The target was an SsgA family sporulation/cell division regulator from Streptomyces.

Target sequence: MRRKVRTVILTAQDPVAVESILEYSRHDPLVVTFVLCLPGSGNDRRWALARDLLAEGLRSAAGLSDVQVCSVAPEQVLIELSNRSGYVALALHSADVRAFLDQCDLMVPDGREIVRQSLDDFLATLLP

Starting nanobody, numbered sequentially rather than by an antibody scheme: EVQLVESGGGLVQAGGSLRLSCVASGISFFRGMKAWYRQPPGNERDWVATIVFNYEAYADSVKGRFTVSRDNAKNTLYLQMNSLEPEDTATYYCWDPRVHIWGQGTLVTVSS

Co-folded model of the target and the binder:
């Protein structure tokens, strides 16, 4: 599943409006892919993020060192991407992210069940 | 371990101005989104303003009266509050998504 979303790239320069893509597959049910088409680049930039990270960030703030998701206004969500090479902030409409997550929930309800199954398998490998 | 410490609050008459400061510590450099929140007495914490690079956003209730800014060299976030109203009375907090703990905040009391 793919959803086009209007995105504003925030940098030290003027903001740039682009179209991004949120992707989700039942074959990788815990992960969402963000696809960013940068002007002047021949290749799309792809970022994998946890589905739950995006959902929690929509409500308040959530994140790991390289990826943070937070609500900055009732209608706006920021995705912050950083590493040693740089930092980019992406502003999206909260409604678009919520609609995308609702579709993910229809495809694979409660992604936590899959995680619990993996934990049982993992524990079985540790027990003699 | 990042720590944000707010200051600059106080008692002010309606129509007055205050400048709040938030100093970051435990960070080698200061990057990313920063925000101001406020908690009126007996109410939930409300978003006030956000800054990231040159992008600034404000709650409708403060737009045109409050200005967020930052000094990267001093790891300091500012909130300039003008034309203060009694409804602006609250404890003000700065926020960074990398800081998972709220500080004590700084109290602003606006008298009528």
């Amino acid at each position: 599943m793919r959803r086009k979303v209007r995105t504003v790239i925030l940098t030290a320069q003027d903001p740039v409006a682009v179209e991004s893509i949120l992707e989700y597959s039942r074959h990788d049910p815990l992960v969402v892919t963000f696809v960013l088409c940068l002007p002047g680049s021949g290749n799309d930039r792809r970022w994998a993020l946890a589905r739950d990270l995006l959902a929690e960030g929509l409500r308040s703030a959530a994140g790991l060192s390289d990826v943070q998701v937070c609500s900055v206004a009732p209608e706006q969500v920021l995705i912050e991407l950083s590493n040693r090479s740089g930092y980019v902030a992406l502003a999206l409409h909260s409604a678009d992210v919520r609609a995308f997550l609702d579709q993910c929930d229809l495809m694979v309800p409660d992604g936590r069940e899959i995680v619990r199954q993996s934990l049982d398998d993992f524990l079985a490998t540790l027990l003699p | 371990e990042v720590q944000l410490v707010e200051s600059g609050g106080g008692l002010v008459q309606a129509g007055g101005s205050l400048r709040l400061s938030c100093v970051a510590s435990g960070i080698s450099f200061f990057r990313g989104m920063k925000a101001w929140y406020r908690q009126p007495p007996g109410n939930e914490r409300d978003w006030v303003a956000t800054i990231v690079f040159n992008y600034e956003a404000y709650a409708d209730s403060v737009k045109g009266r409050f200005t967020v800014s930052r000094d990267n060299a001093k790891n300091t976030l500012y909130l300039q509050m003008n034309s203060l109203e009694p409804e602006d009375t609250a404890t003000y907090y700065c926020w960074d998504p990398r800081v998972h703990i709220w500080g004590q905040g700084t109290l602003v009391t606006v008298s009528s």

All structures and binding outcomes described here were computed, not measured.

## Mutant 1: Y55T

Y55T, in the binder's CDR2, was predicted to weaken binding relative to the starting design. Tyr55 had rested against target Leu10 and hydrogen-bonded to Gln76, and with threonine there the complex could not be modelled reliably. Threonine keeps a hydroxyl but probably lacked the reach and surface of the ring. The starting design remained the current lead.

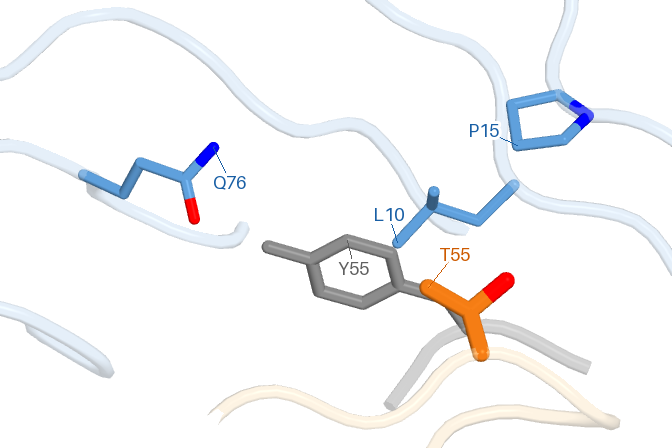
Y55T near target Leu10, Pro15 and Gln76, with the old side chain gray, the new one orange and target residues blue. The close-ups each come from a single predicted structure, whose polar contacts are dashed; a bond that most other predictions lack is treated as absent in the text.

## Mutant 2: M33P

M33P, in CDR1, left predicted binding about the same and was not kept. Met33 had contacted target Cys70 and Leu78, with a backbone hydrogen bond to Glu80. Proline, which has no backbone NH, lost that bond but lay against Val72, Leu78 and Glu80. Binder Trp47 also lost its packing with Val72, and Asn54 its bond to the Ala12 backbone. Proline's nonpolar contacts may have offset these losses.

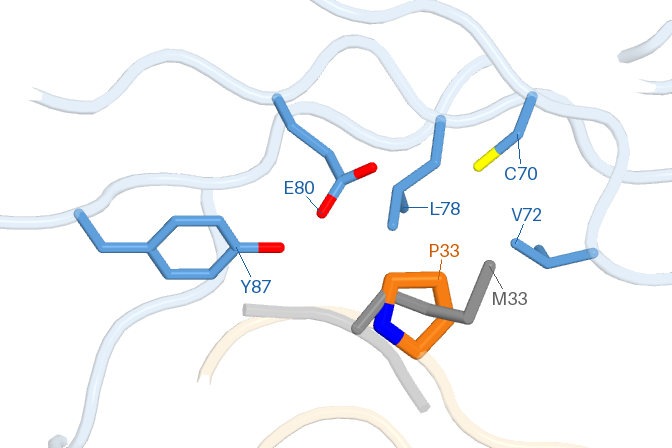
M33P with target Cys70, Val72, Leu78, Glu80 and Tyr87.

## Mutant 3: T50M

The CDR2 substitution T50M was predicted to strengthen binding. Both side chains touched target Val72, but longer, flexible methionine probably suited this hydrophobic strand surface better than polar threonine. Binder Trp95 gained contact with target Ala61 and Cys70, while the hydrogen bonds from Asn54 to the Ala12 backbone and from Tyr55 to Gln76 disappeared. This mutant became the current lead.

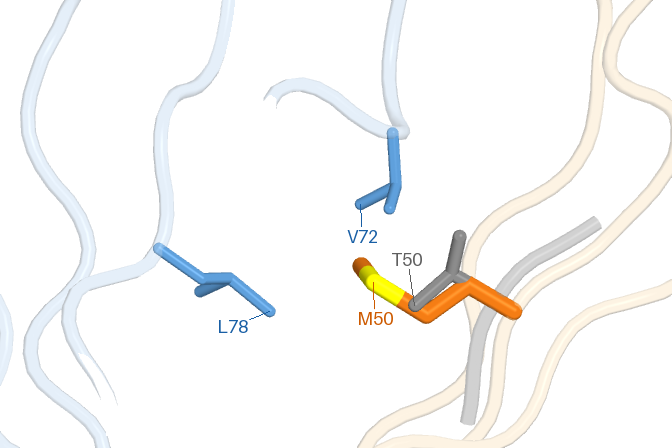
T50M with target Val72 and Leu78.

## Mutant 4: P97Y

Predicted binding weakened sharply with P97Y, in CDR3. Pro97 had sat against target Cys70, whereas the tyrosine mutant had no dependable docked arrangement. A large ring may not have fitted there, or the loop may have needed proline's rigidity. Pro97 stayed.

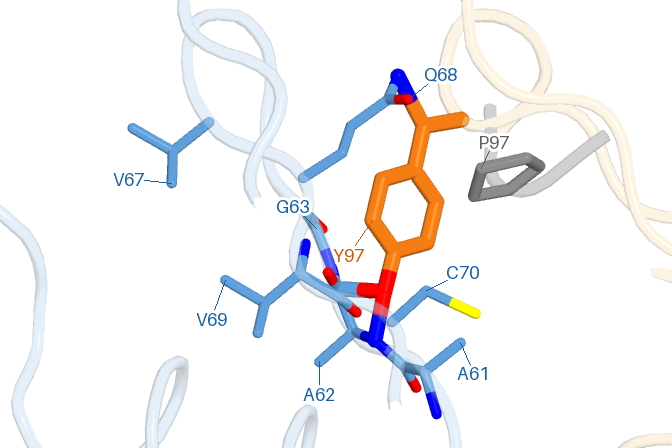
P97Y beside target Ala61 to Gly63 and Val67 to Cys70.

## Mutant 5: F53I

F53I, in CDR2, was predicted to strengthen binding. Isoleucine touched the same target residues as phenylalanine: Leu10, Thr11 and Ala12 in a loop, and Tyr87 on a strand. The contacts therefore did not explain the gain, although a compact, branched hydrophobe may have fitted more comfortably. Ile53 joined Met50 in the current lead.

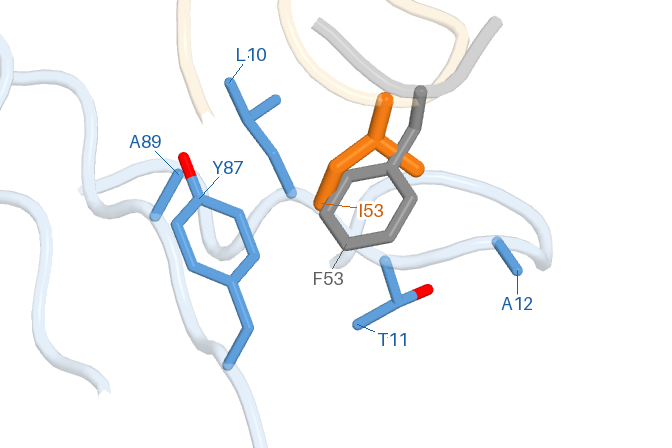
F53I with target Leu10, Thr11, Ala12, Tyr87 and Ala89.

## Mutant 6: H100R

In CDR3, H100R was predicted to weaken binding. His100 had made no consistent contact with the target. Arginine reached the backbone of target Gly63 with a hydrogen bond, but binder Trp95 lost contact with Val72. An exposed hydrogen bond competes with water and may have been poor compensation in this setting. The current lead was unchanged.

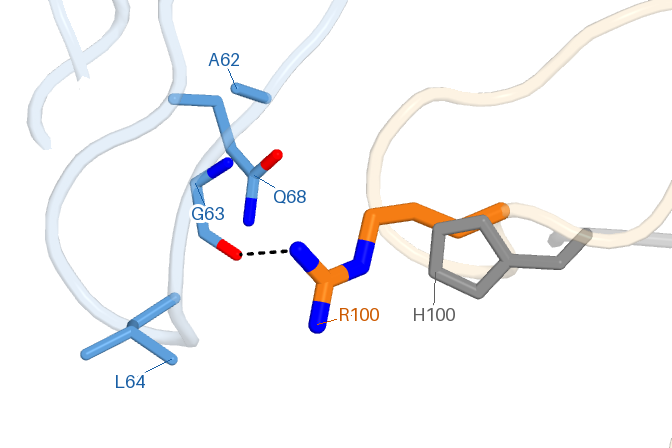
H100R near target Ala62, Gly63, Leu64 and Gln68.

## Mutant 7: A57Y

Predicted binding hardly moved with A57Y, in CDR2. Alanine had no lasting target contact, whereas tyrosine reached Val72 and Leu78. Binder Met33 exchanged Val72 for Cys70 and Glu80, and Met50 gained Cys70, but Arg31 lost hydrogen bonds to the backbones of target Asn83 and Gly86. Gains and losses apparently cancelled, and the mutant was not adopted.

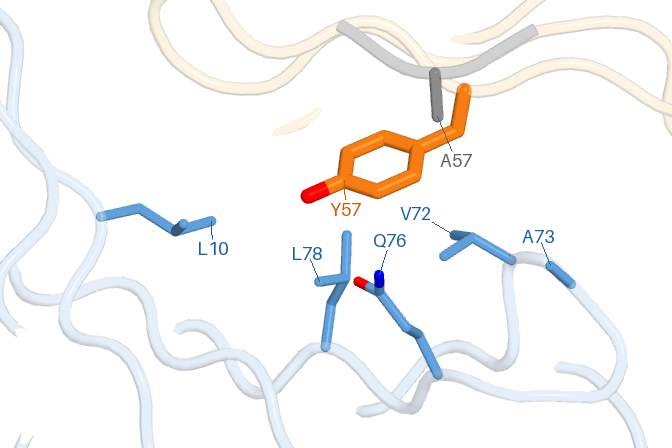
A57Y with target Leu10, Val72, Ala73, Gln76 and Leu78.

## Mutant 8: G32R, A57Y, H100R

Together, G32R in CDR1, A57Y in CDR2 and H100R in CDR3 were predicted to strengthen binding. Gly32 had only grazed target Glu80 and Tyr87; arginine lay against both and formed a salt bridge with Glu80. Tyr57 again covered Val72 and Leu78, while Arg100 made no persistent contact. The binder shifted, with Met33 leaving Val72 for Gln68, Cys70 and Glu80, and Arg31 losing its bonds to Asn83 and Gly86.

Since neither A57Y nor H100R had helped alone, the new charge pair was a plausible explanation, but G32R was never tested by itself. All three substitutions entered the current lead.

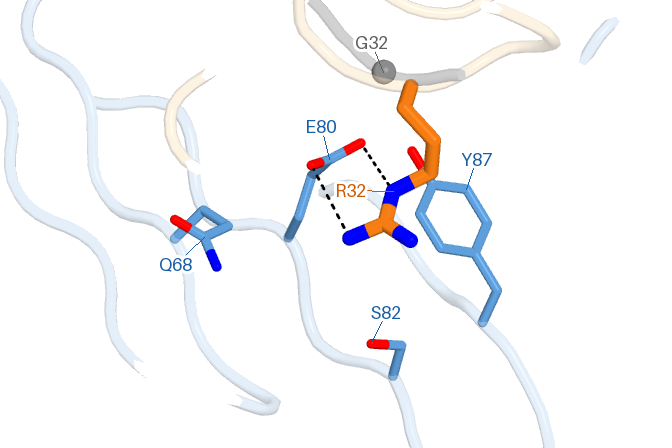
G32R with target Gln68, Glu80, Ser82 and Tyr87.

## Mutant 9: F30G

F30G, in CDR1, was predicted to strengthen binding. Neither residue consistently touched the target, so contacts offered no explanation. Glycine may have given the loop more freedom to position the binder's Arg32 and Met33. This mutant became the current lead.

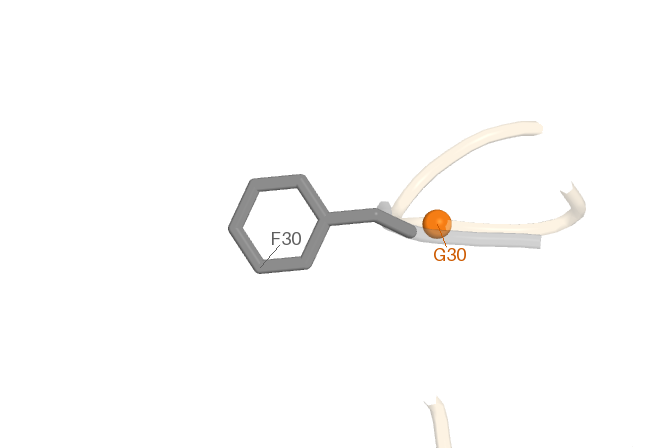
F30G, with no target residue close enough to be drawn.

## Mutant 10: R31K, M33F, V52I

Combining R31K and M33F in CDR1 with V52I in CDR2 was predicted to weaken binding greatly. Lys31, like arginine, only skimmed the target. Phe33 retained Gln68, Cys70 and the Glu80 contacts but lost Leu78, and Ile52 settled against Ala89, which valine had merely brushed. Binder Arg32 gained a hydrogen bond to Ser82 but left Tyr87, while Pro97 lost Cys70 and Arg98 lost Gln68. Extra bulk may have disturbed the fit, though no single substitution could be blamed. None was kept.

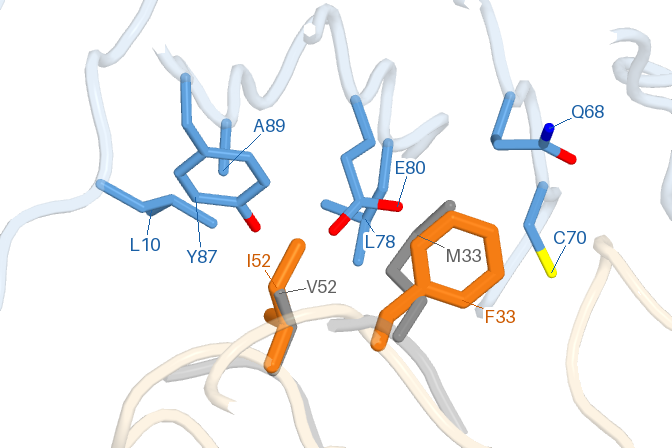
M33F and V52I with target Leu10, Gln68, Cys70, Leu78, Glu80, Tyr87 and Ala89.

## Mutant 11: Y55T

Made in the current lead, Y55T was predicted to weaken binding substantially. Tyr55 now lay along target Leu10, Thr11 and Pro15 and hydrogen-bonded to the backbones of Thr11 and Gln13. Threonine kept only Leu10 and Pro15. Binder Arg32 traded its Glu80 salt bridge for a hydrogen bond to Gln68, Met33 slid from Gln68 and Cys70 to Val72, and Val52 gained Leu10. The tyrosine's hold on the target loop seemed to steady the wider interface, and it was retained.

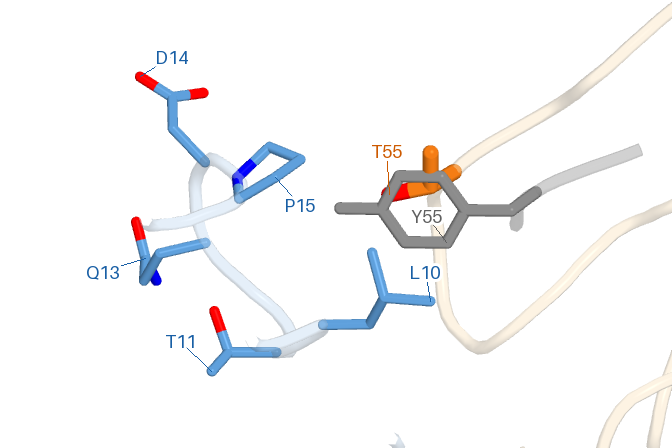
Y55T with target Leu10, Thr11, Gln13, Asp14 and Pro15.

## Mutant 12: R31G

R31G, in CDR1, made no appreciable difference to predicted binding. Arginine and glycine both had only marginal contact with target Glu80 and Tyr87, suggesting that this side chain contributed little. The current lead kept Arg31.

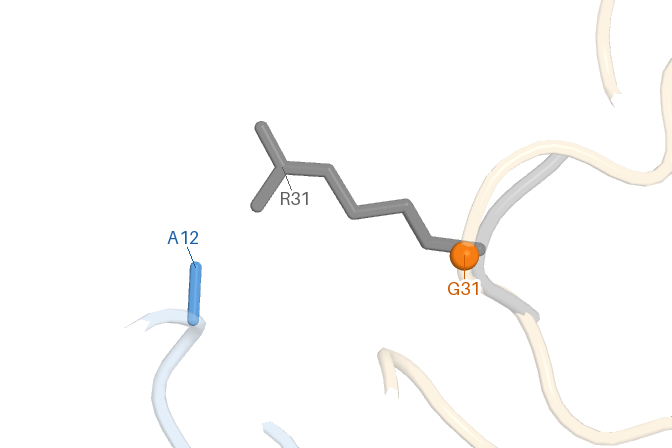
R31G near target Ala12.

## Mutant 13: R31N

With R31N, predicted binding stayed essentially level. Asparagine also just skirted target Glu80 and Tyr87. Unlike its neighbour Arg32, binder residue 31 evidently had no close charge partner, and the substitution was not carried forward.

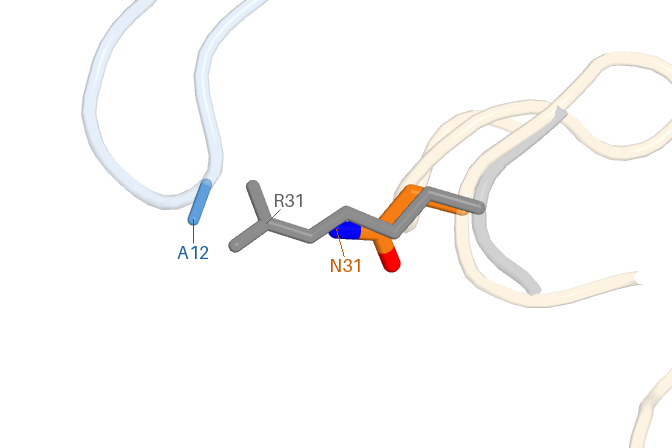
R31N near target Ala12.

## Mutant 14: M33N

M33N, in CDR1, was predicted to weaken binding severely. Asparagine kept the backbone hydrogen bond and contact with target Glu80 but lost methionine's reach to Gln68, Cys70 and Leu78. Binder Arg32 gave up Glu80, salt bridge included, and bonded to Ser82, while Tyr55 lost its packing with Thr11. Proline had been tolerated in the starting design without the backbone bond, so nonpolar character probably mattered more here than that bond. Met33 stayed.

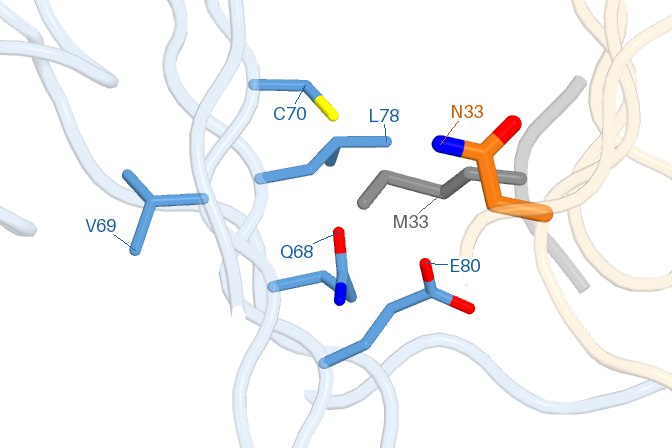
M33N with target Gln68, Val69, Cys70, Leu78 and Glu80.

## Mutant 15: N54S

The CDR2 substitution N54S had little effect on predicted binding. Both small polar residues made only glancing contact with target Ala12, so there was presumably little to gain or lose. The current lead was unchanged.

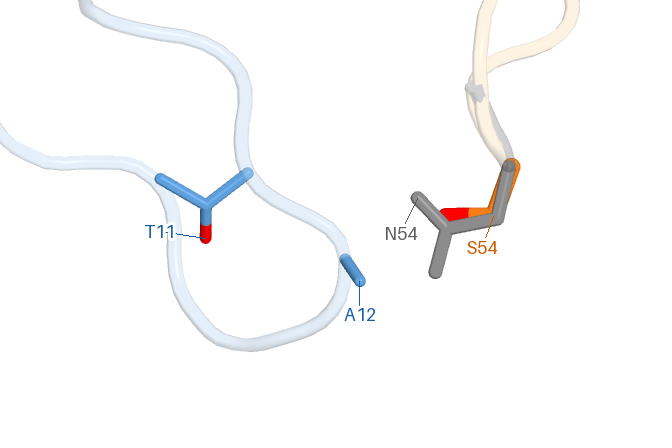
N54S with target Thr11 and Ala12.

## Mutant 16: R32Y, V52N, P97I

Predicted binding weakened greatly when R32Y in CDR1, V52N in CDR2 and P97I in CDR3 were combined. The binder docked differently. Tyr32 lay against target Gln68 and Cys70 instead of Glu80 and Tyr87, with no salt bridge. Asn52 hydrogen-bonded to Ser82, replacing valine's faint contacts, and Ile97 met Leu10, Leu78 and Ala89 rather than Gln68 and Cys70. The individual effects could not be separated, and the set was dropped.

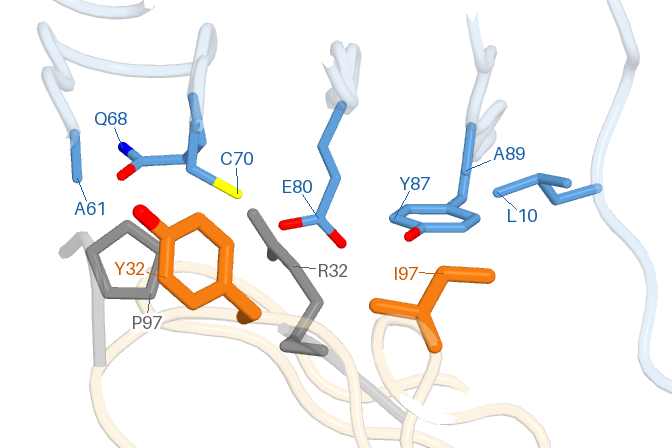
R32Y and P97I with target Leu10, Ala61, Gln68, Cys70, Glu80, Tyr87 and Ala89.

## Mutant 17: R32I, M33L, I53V

R32I and M33L in CDR1, together with I53V in CDR2, were predicted to weaken binding drastically. No trustworthy complex emerged. Isoleucine could not reproduce Arg32's salt bridge with target Glu80, leucine changed the shape presented to Cys70 and Leu78, and valine shortened the side chain facing Leu10 to Ala12. Any of these could have contributed, and none was kept.

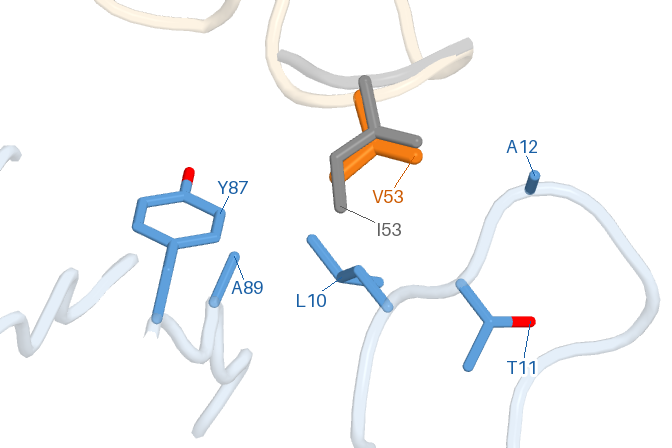
I53V with target Leu10, Thr11, Ala12, Tyr87 and Ala89.

## The resulting design

The best design was mutant 9, carrying F30G, G32R, T50M, F53I, A57Y and H100R. It was predicted to bind far more strongly than the starting nanobody, although the modelled interface was only moderately certain.

Final sequence: EVQLVESGGGLVQAGGSLRLSCVASGISFGRRMKAWYRQPPGNERDWVAMIVINYEYYADSVKGRFTVSRDNAKNTLYLQMNSLEPEDTATYYCWDPRVRIWGQGTLVTVSS

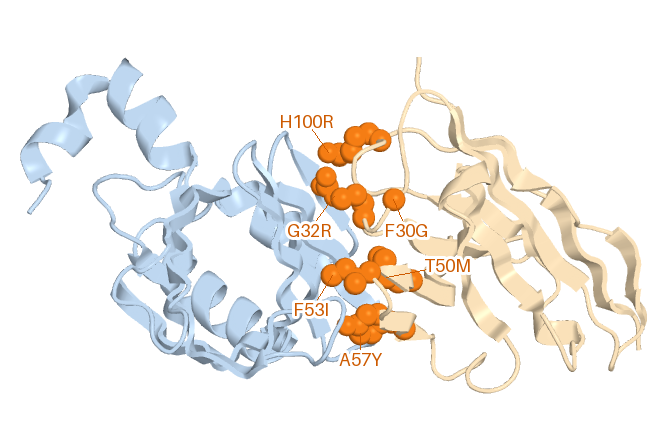
The final complex, with the target pale blue, the binder pale orange and side chains differing from the start as orange spheres.

## What the target wants

The predictions favored nonpolar cover over the target's strands at Cys70, Val72 and Leu78, supplied by the binder's Met33, Met50 and Tyr57, with framework Trp47 over Val72 and Ala73. Tyr57 gave no gain alone. Alongside, compact Pro97 met Gln68 and Cys70, and Arg98 met Gln68. Designs with Arg32 paired to target Glu80 were favored, though that residue's contribution was never isolated.

At the target loop from Leu10 to Pro15, the predictions preferred isoleucine to phenylalanine at binder position 53, and tyrosine at 55, long enough to cover the loop and hydrogen-bond to its backbone. Glycine was favored over phenylalanine at 30, while positions 31 and 54 tolerated the single substitutions tried.

The predictions argued against shortening Tyr55 to threonine, putting polar asparagine at 33 or bulky tyrosine at 97, and combinations that removed Arg32. They gave no reason to pursue an extra hydrogen bond at the expense of existing packing.